Student: Which surface does this nanobody cover on its target, a DUF924 domain-containing protein from Rickettsiales?

Target: MIINEMKHYSKILDFWFKDKIKLNWFVKDLELDQKITTEFLGIYKNQLMNIGRDLKKIEDVKELLSLIILFDQFPRNMFRGKKESFDTDKEALRISRYLISNEFDDEVINNDYLLFLYMPFMHSENLKDQEMSVGLFKNVNKQSYEFAIKNRDIIERFGRFPQRNKALGRKSTGEENRFLKEFTLF

Starting nanobody: QVQLVESGGGVVQTGDSLMLSCTVSGHTYPPFLSGWFRQTPRKQREFVAAIRAIDDALIYGNSVKGRFTVSRDNAKNMVYLRMNSLKPEDTAVYFCAVNDRSSKKAQEESKYKYWGQGTQVTVSS

Backbone model:
């Protein structure tokens, strides 16, 4: 257990931050989806049993970041188009909020790491979280800051992400349908 | 540029209540740290109260705990200080202050980047 858990967070970080993987972070890539599923679905299912864990017992910021990626990002690849893509967003957000409220994100120099450390806020359907997202991404890079503003505006306008409606079994309003026709969404 | 304007100060009697308001403008996102400080002529600026946006933590100075309440309304771009059971010792210029980063040390002036000009509160005997 202990040795395997320590190897798991290194495996997640080493995989996700490879240069060739970075090229596909924000595009649909079925081959990448399958690779993530093959390598990490078992780890994901094992870590589901530990949702709500005492974060103070995890001293390594990189281990916490790996859990954020496992719960926020990897489900979006493994369960693309399904509600399970979003099932663990709240746990990822809880971990992100813990890191930020304790100023542990100040230890992170790598802006690519910060991008995914903060991402659970940009993924939240709560307006207060979206407002914080804008402030968090201001210092990461210009592109992510612009995406944070756009996502905050979507939540301010609709109270939810219309692009998730199909996966979540939510009926879109007429206004949401017009929005979906006009934009390529994350 | 972020700008802060306090209002609601005035002359009141011992035991009265008063609410101070702080309008925060010129920002793209709400402050991560919002606080109130006060100053009398011969003392260093004293911490009164603060709120942290990340976890909604409320922090109070010992002399005002139980009597004062800090709050915010992001939709109206306002930070508030409700002051109950006012005493002559509460007489001071009250300053609103904010920052675009959170801090565990919300009581420290150095954690606040933007400051208002202050509003006078005078509590008569």
């Amino acid at each position: 257990m202990i040795i395997n858990e320590m190897k798991h967070y290194s495996k997640i970080l080493d995989f996700w931050f490879k240069d060739k993987i970075k090229l596909n972070w924000f595009v649909k890539d079925l081959e990448l989806d399958q690779k993530i599923t093959t390598e990490f679905l078992g780890i994901y299912k094992n870590q589901l049993m530990n949702i709500g864990r005492d974060l103070k017992k995890i001293e390594d910021v990189k281990e916490l970041l790996s859990l954020i990626i496992l719960f926020d990002q990897f489900p979006r690849n493994m369960f693309r188009g399904k509600k399970e893509s979003f099932d663990t967003d709240k746990e990822a957000l809880r971990i992100s909020r813990y890191l930020i409220s304790n100023e542990f994100d100040d230890e992170v120099i790598n802006n690519d790491y910060l991008l995914f450390l903060y991402m659970p806020f940009m993924h939240s359907e709560n307006l207060k979280d979206q407002e914080m997202s804008v402030g968090l991404f201001k210092n990461v890079n210009k592109q992510s800051y612009e995406f944070a503003i756009k996502n905050r505006d979507i939540i301010e306008r609709f109270g939810r992400f219309p692009q998730r409606n199909k996966a979540l079994g939510r009926k879109s309003t007429g206004e949401e349908n017009r929005f979906l026709k006009e934009f390529t969404l994350f | 540029q972020v700008q802060l304007v306090e209002s609601g100060g005035g002359v009141v009697q011992t035991g009265d209540s008063l609410m101070l308001s702080c309008t925060v403008s010129g920002h793209t996102y709400p402050p991560f740290l919002s606080g109130w400080f006060r100053q009398t002529p011969r003392k260093q600026r004293e911490f009164v109260a603060a709120i942290r946006a990340i976890d909604d933590a409320l922090i109070y100075g010992n002399s005002v705990k139980g009597r004062f309440t800090v709050s915010r309304d992001n939709a109206k771009n306002m930070v508030y200080l409700r002051m109950n059971s006012l005493k002559p010792e509460d007489t001071a210029v009250y300053f609103c202050a904010v920052n675009d980063r959170s801090s565990k040390k919300a009581q420290e002036e150095s954690k606040y980047k933007y400051w208002g000009q202050g509003t006078q509160v005078t509590v008569s005997s």

Tutor: A mostly helical patch, where the target's nonpolar Ile100, Phe121, Met132 and Leu136 lie among charged residues such as Arg97, Asp106, Lys128 and Glu131. Numbering runs sequentially along each chain, without an antibody scheme. All structures and binding changes here are computed, and none is confirmed by measurement.

Student: With the starting nanobody as the current lead, is Thr28 to Leu an upgrade?

Tutor: No, it's a predicted downgrade. In CDR1, Thr28 only grazes the target's Val134, Tyr145 and Arg152. The leucine candidate cannot be placed reliably, and such light contacts don't explain the loss.

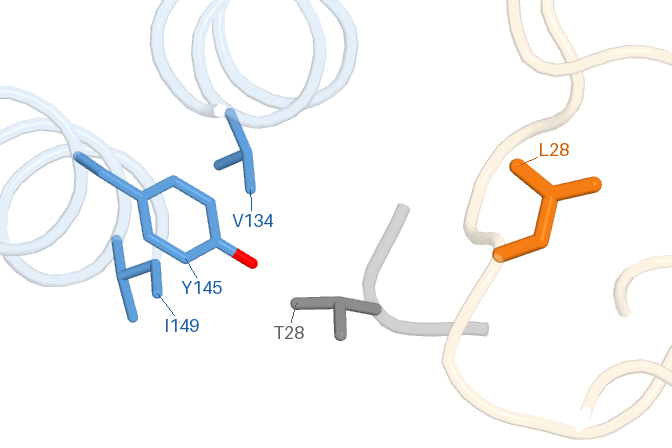
Thr28 to Leu overlaid on the earlier pose, with the old side chain gray, the new orange, and target Val134, Tyr145 and Ile149 blue. Throughout, dashed lines are the polar contacts of just the one model drawn; the text goes by what most predictions agree on, which may be fewer bonds.

Student: Does Phe32 to Leu make the association less stable?

Tutor: Yes, much less stable in the prediction. This CDR1 ring rests against the target's Met132, Gly135 and Leu136. Leucine yields no dependable pose, perhaps because it cannot cover the flat surface beside a glycine as a ring can.

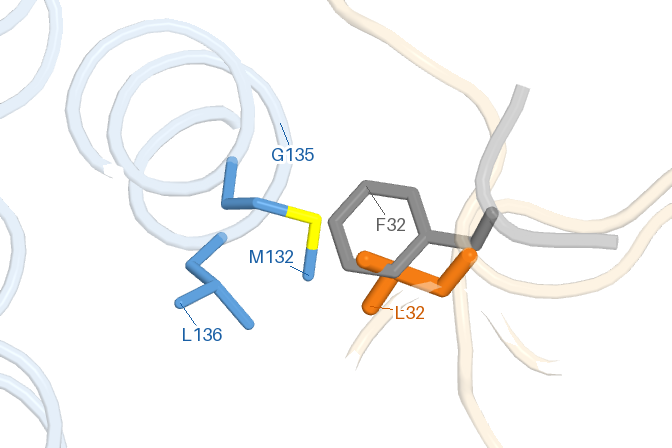
Phe32 to Leu, with target Met132, Gly135 and Leu136.

Student: How does Thr28 to Ile with Arg52 to Tyr rate: better, worse or equivalent?

Tutor: A far worse binder, as modelled. Thr28 touches the target only lightly, and Arg52 in CDR2 just brushes its Ser101. The new contacts are uncertain, and this pair alone can't apportion the blame.

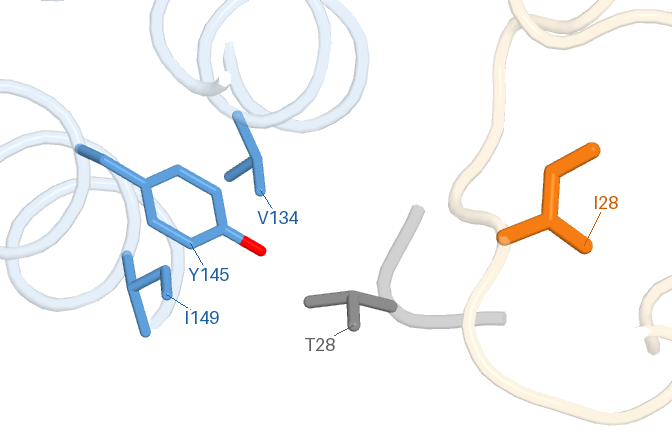
Thr28 to Ile overlaid on the earlier pose, with target Val134, Tyr145 and Ile149.

Student: Is Asp55 to Arg neutral for binding?

Tutor: No, it's predicted to be highly detrimental. Asp55 in CDR2 hardly reaches the target's Ser101. The candidate has no clear placement, but reversing the charge near the target's Arg94 and Arg97 may cause repulsion.

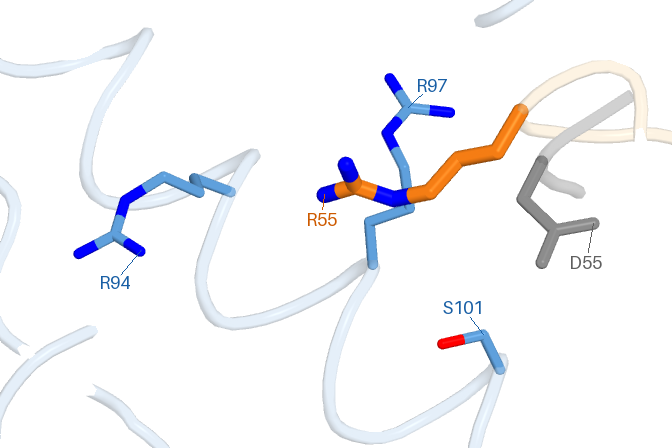
Asp55 to Arg overlaid on the earlier pose, with target Arg94, Arg97 and Ser101.

Student: Is Ile54 to Thr an upgrade over the current lead?

Tutor: No, it's a steep predicted downgrade. Ile54 in CDR2 nestles against the target's Arg97, Ile100, Ser101, Phe121 and Met132, with a backbone hydrogen bond to Arg97. Threonine gives no trustworthy pose. Though similarly branched, it is probably too small and polar for this largely greasy site.

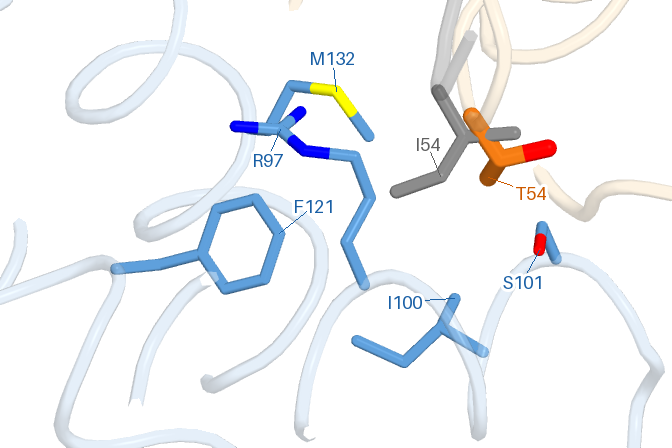
Ile54 to Thr overlaid on the earlier pose, with target Ile100, Phe121 and Met132.

Student: Does Ile54 to Gln destabilize the association?

Tutor: Yes, computed stability falls sharply, and the pose is unresolved. Glutamine has more reach than threonine, but burying its amide among nonpolar side chains would likely sacrifice hydrogen bonds to water.

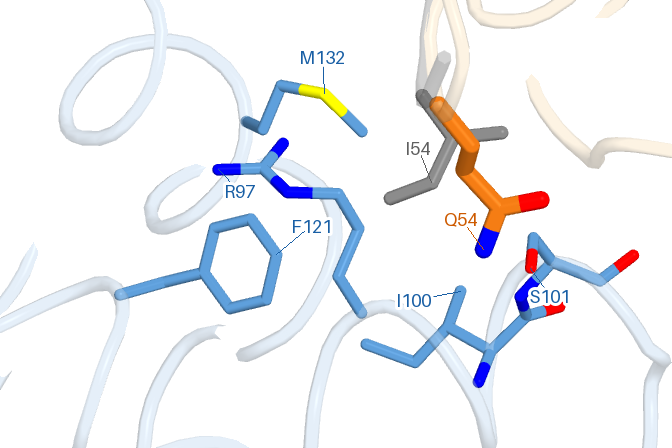
Ile54 to Gln overlaid on the earlier pose, with target Ile100, Phe121 and Met132.

Student: Is Leu33 to Val with Ala53 to Asp better, worse or equivalent?

Tutor: Worse, by prediction. Leu33 in CDR1 has no lasting target contact, while Ala53 in CDR2 leans on the target's Met132. A charge beside methionine may be unwelcome, but the candidate's placement is uncertain and neither mutation is isolated.

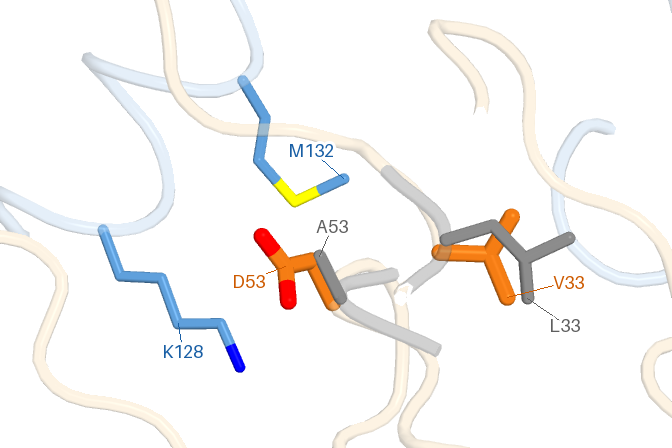
Ala53 to Asp and Leu33 to Val, with target Lys128 and Met132.

Student: Is Lys104 to Trp a neutral change?

Tutor: No, it's expected to be very harmful. Lys104 in CDR3 lies against the target's Asn102 and makes a backbone hydrogen bond to Glu103. Tryptophan leaves the pose in doubt; its rigid bulk may suit this polar stretch poorly.

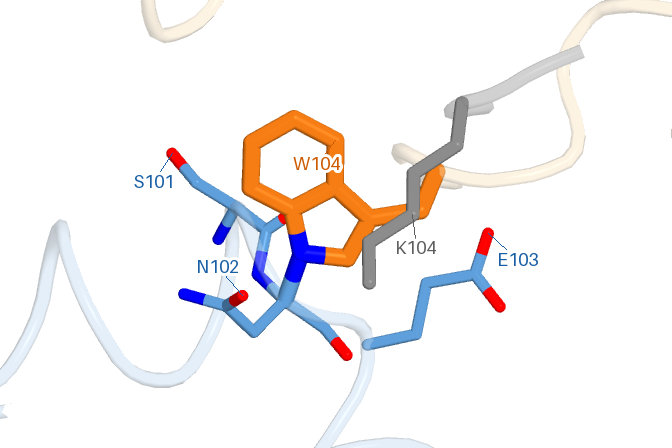
Lys104 to Trp, with target Ser101, Asn102 and Glu103.

Student: Does Pro30 to Glu improve on the current lead?

Tutor: No, it's a large modelled downgrade. Pro30 in CDR1 sits against the target's Glu131. No reliable pose emerges with glutamate, which could both repel that acid and loosen a loop that proline stiffens.

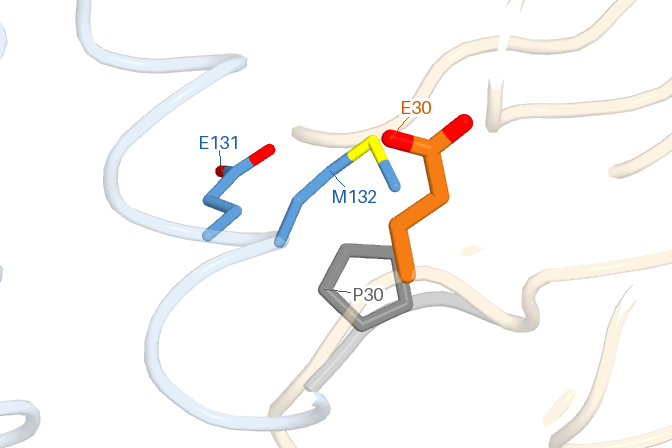
Pro30 to Glu overlaid on the earlier pose, with target Glu131 and Met132.

Student: Does Tyr29 to Asn make the complex less stable?

Tutor: Yes, far less stable, as computed. Tyr29 in CDR1 spreads over the target's Val134, Gly135 and Lys138. Asparagine's contacts are unresolved, but it presumably cannot cover as much helix.

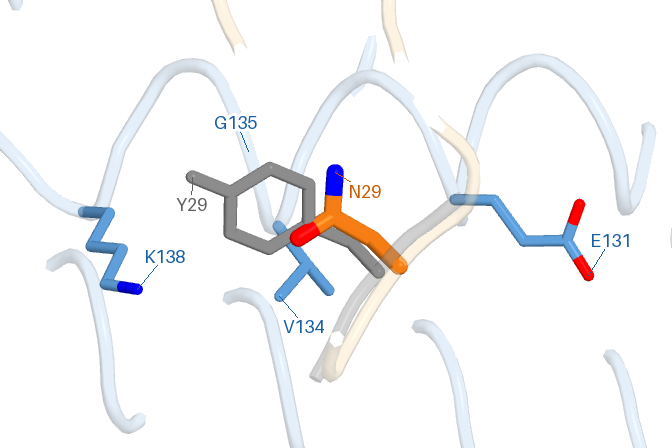
Tyr29 to Asn, with target Val134, Gly135 and Lys138.

Student: How would you rate Tyr29 to Glu with Ser103 to Arg?

Tutor: A much worse predicted binder, with no settled pose. Tyrosine's packing surface is removed, while Ser103 in CDR3 only skims the target's Glu103. Losing the ring could suffice, given the asparagine result, though arginine may contribute.

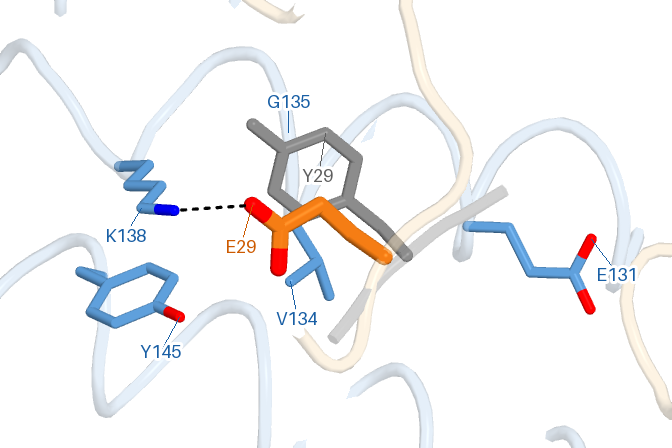
Tyr29 to Glu, with target Glu131, Val134, Gly135 and Lys138.

Student: Is Thr28 to Ile neutral on its own?

Tutor: No, it's detrimental in the prediction, and its contacts are uncertain. Both leucine and isoleucine lose here, suggesting that this lightly touching position prefers something small or polar. The loss is milder than with Arg52 to Tyr included, so that mutation probably adds harm.

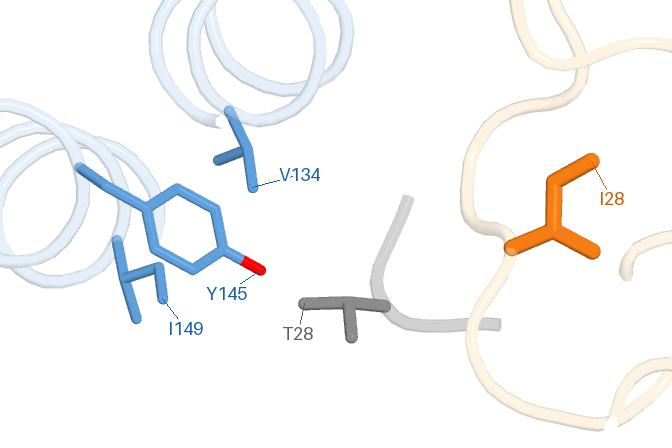
Thr28 to Ile alone, overlaid on the earlier pose, with target Val134, Tyr145 and Ile149.

Student: Is Arg101 to Lys an upgrade?

Tutor: Yes, a predicted upgrade, and it becomes the current lead. Either side chain at this CDR3 position forms a salt bridge with the target's Asp106. Elsewhere, binder Pro30 gains packing against target Met132, and binder Ile54 loses its packing against Arg97. Lysine's compact charged tip may let the loops settle differently, but the contacts don't clearly explain the gain.

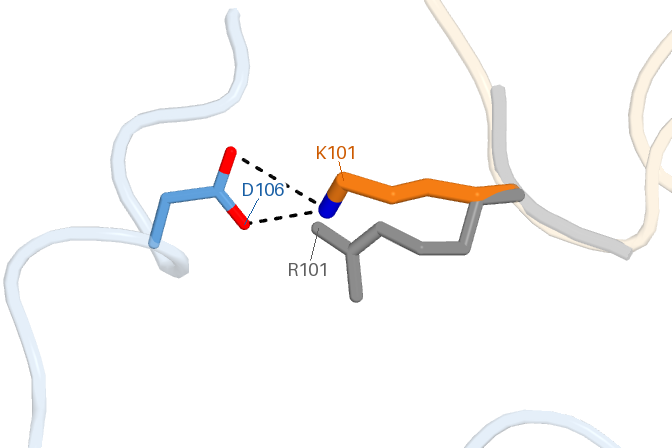
Arg101 to Lys, with target Asp106.

Student: Does Ile54 to Phe weaken the new lead's association?

Tutor: Yes, it's predicted to weaken greatly. Isoleucine fits against the target's Ile100, Ser101, Phe121 and Met132, whereas phenylalanine finds no convincing placement. Both are hydrophobic, so shape seems to matter too.

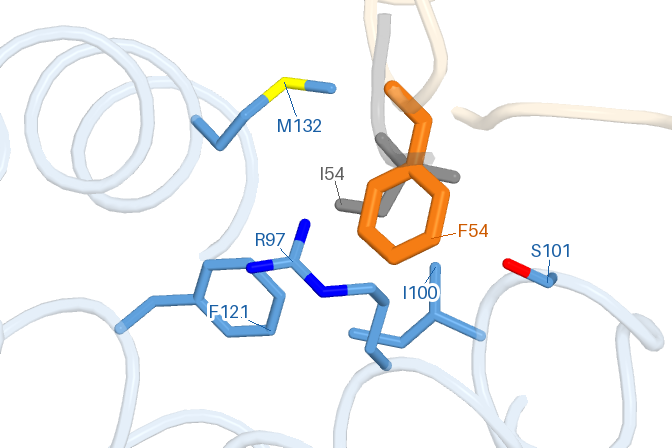
Ile54 to Phe, with target Ile100, Phe121 and Met132.

Student: Evaluate Ser102 to His: better, worse or equivalent?

Tutor: A far better binder, as modelled. Serine in CDR3 scarcely meets the target's Glu103, whereas histidine packs against the target's Ser101 and hydrogen-bonds to its backbone. The polar ring plausibly spans a gap that serine cannot. Although binder Pro30 loses its packing with Met132, His102 joins Lys101 in the current lead.

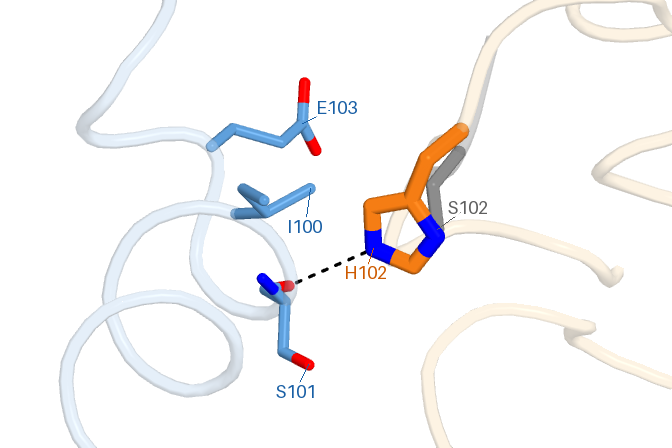
Ser102 to His, with target Ile100, Ser101 and Glu103.

Student: Is Ala53 to Gly with Asp56 to Tyr neutral?

Tutor: No, it's predicted to be beneficial, and both CDR2 mutations carry forward. Position 53 just grazes the target's Met132 before and after. Asp56, salt-bridged to target Lys128 in the starting design, hardly touches it by this stage. Tyr56 packs against that lysine and hydrogen-bonds to the target's Asp129, using both sides of tyrosine's character, a broad ring and a polar tip.

The binder's Pro30, Ile54 and Asp55 also gain packing against target Met132, Leu136 and Arg97 respectively, and framework Arg72 no longer sits close to the like-charged Lys128. Tyrosine may drive the gain, or glycine may let the loop adjust; their effects aren't separated.

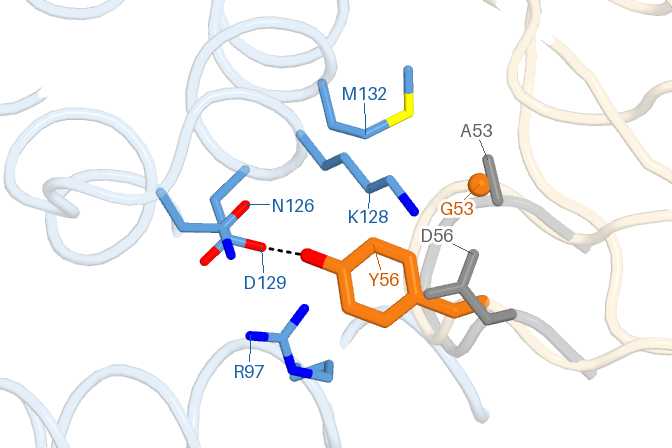
Asp56 to Tyr and Ala53 to Gly, with target Lys128, Asp129 and Met132.

Student: Is Arg52 to Gly an upgrade on that lead?

Tutor: No, it's a major computed downgrade. Arginine's faint contact with target Ser101 disappears, as does binder Asp55's packing against Arg97. Binder Thr28 gains a backbone hydrogen bond to target Arg152, and binder Lys104 a hydrogen bond to Asn102, yet these don't compensate. Arg52 may support CDR2's shape, which adjacent glycines could loosen.

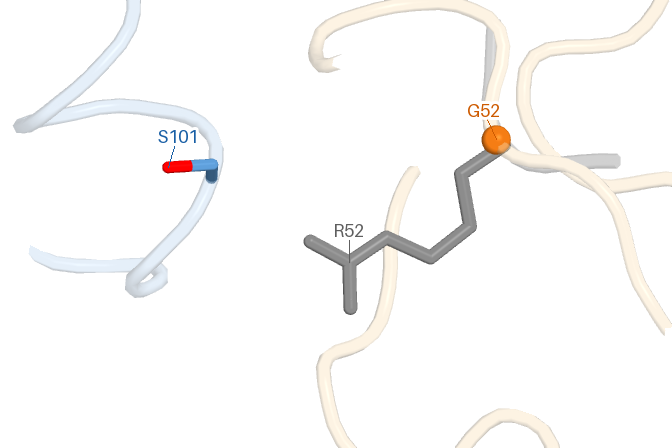
Arg52 to Gly, with target Ser101.

Student: Does Ile54 to Ala with Tyr56 to Trp make the association less stable?

Tutor: Yes, much less stable by prediction, with no credible pose. Alanine would likely underfill isoleucine's site, which now includes target Leu136, and tryptophan may not reproduce tyrosine's bond to target Asp129. The other position 54 results make alanine suspect, but either mutation could hurt.

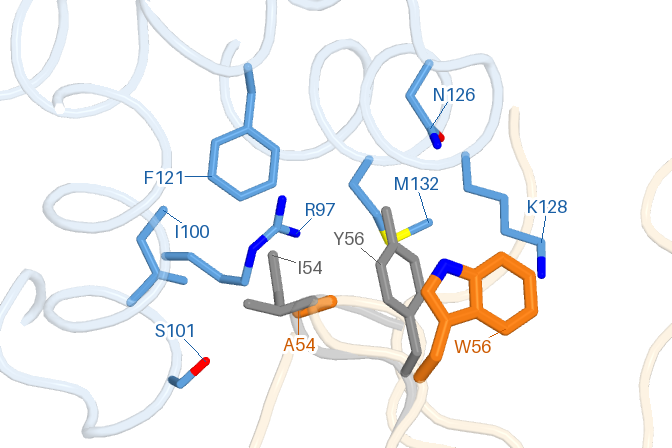
Ile54 to Ala and Tyr56 to Trp overlaid on the earlier pose, with target Ile100, Phe121, Lys128 and Met132.

Student: Which design comes out best overall?

Tutor: The one carrying Ala53 to Gly, Asp56 to Tyr, Arg101 to Lys and Ser102 to His. It is predicted to bind far better than the start, with a confidently modelled interface.

Its sequence: QVQLVESGGGVVQTGDSLMLSCTVSGHTYPPFLSGWFRQTPRKQREFVAAIRGIDYALIYGNSVKGRFTVSRDNAKNMVYLRMNSLKPEDTAVYFCAVNDKHSKKAQEESKYKYWGQGTQVTVSS

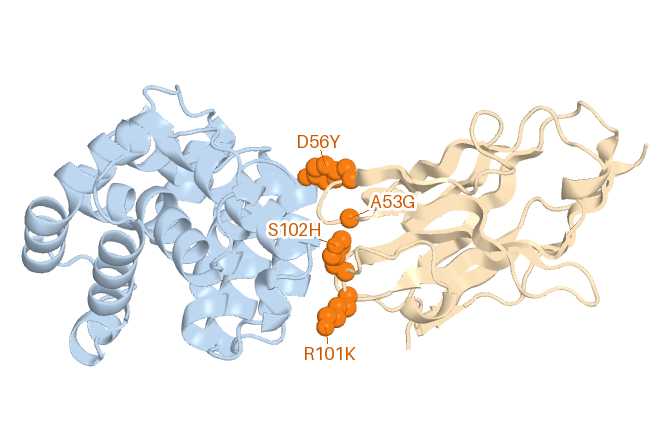
The whole final complex, with the target pale blue, the binder pale orange and side chains that differ from the start as orange spheres.

Student: So what does this target want from a binder?

Tutor: The predictions favor isoleucine at binder position 54, fitted against the target's Ile100, Phe121, Met132 and Leu136. In CDR1, they favor aromatic rings at 29 and 32 and proline at 30, covering the target helix from Glu131 to Lys138, with framework Asn74 also bonding to Glu131.

Around that core, they favor side chains that reach polar partners: binder Lys101 to target Asp106, His102 to the Ser101 backbone, Lys104 along Asn102, and Tyr56, accompanied by Gly53, to Lys128 and Asp129.

They argue against polar or bulky replacements at 54, losing either CDR1 ring, arginine at 55, glutamate at 30, tryptophan at 104 and larger greasy residues at 28. They also favor keeping Arg52, a reminder that a residue with little target contact isn't necessarily free to change.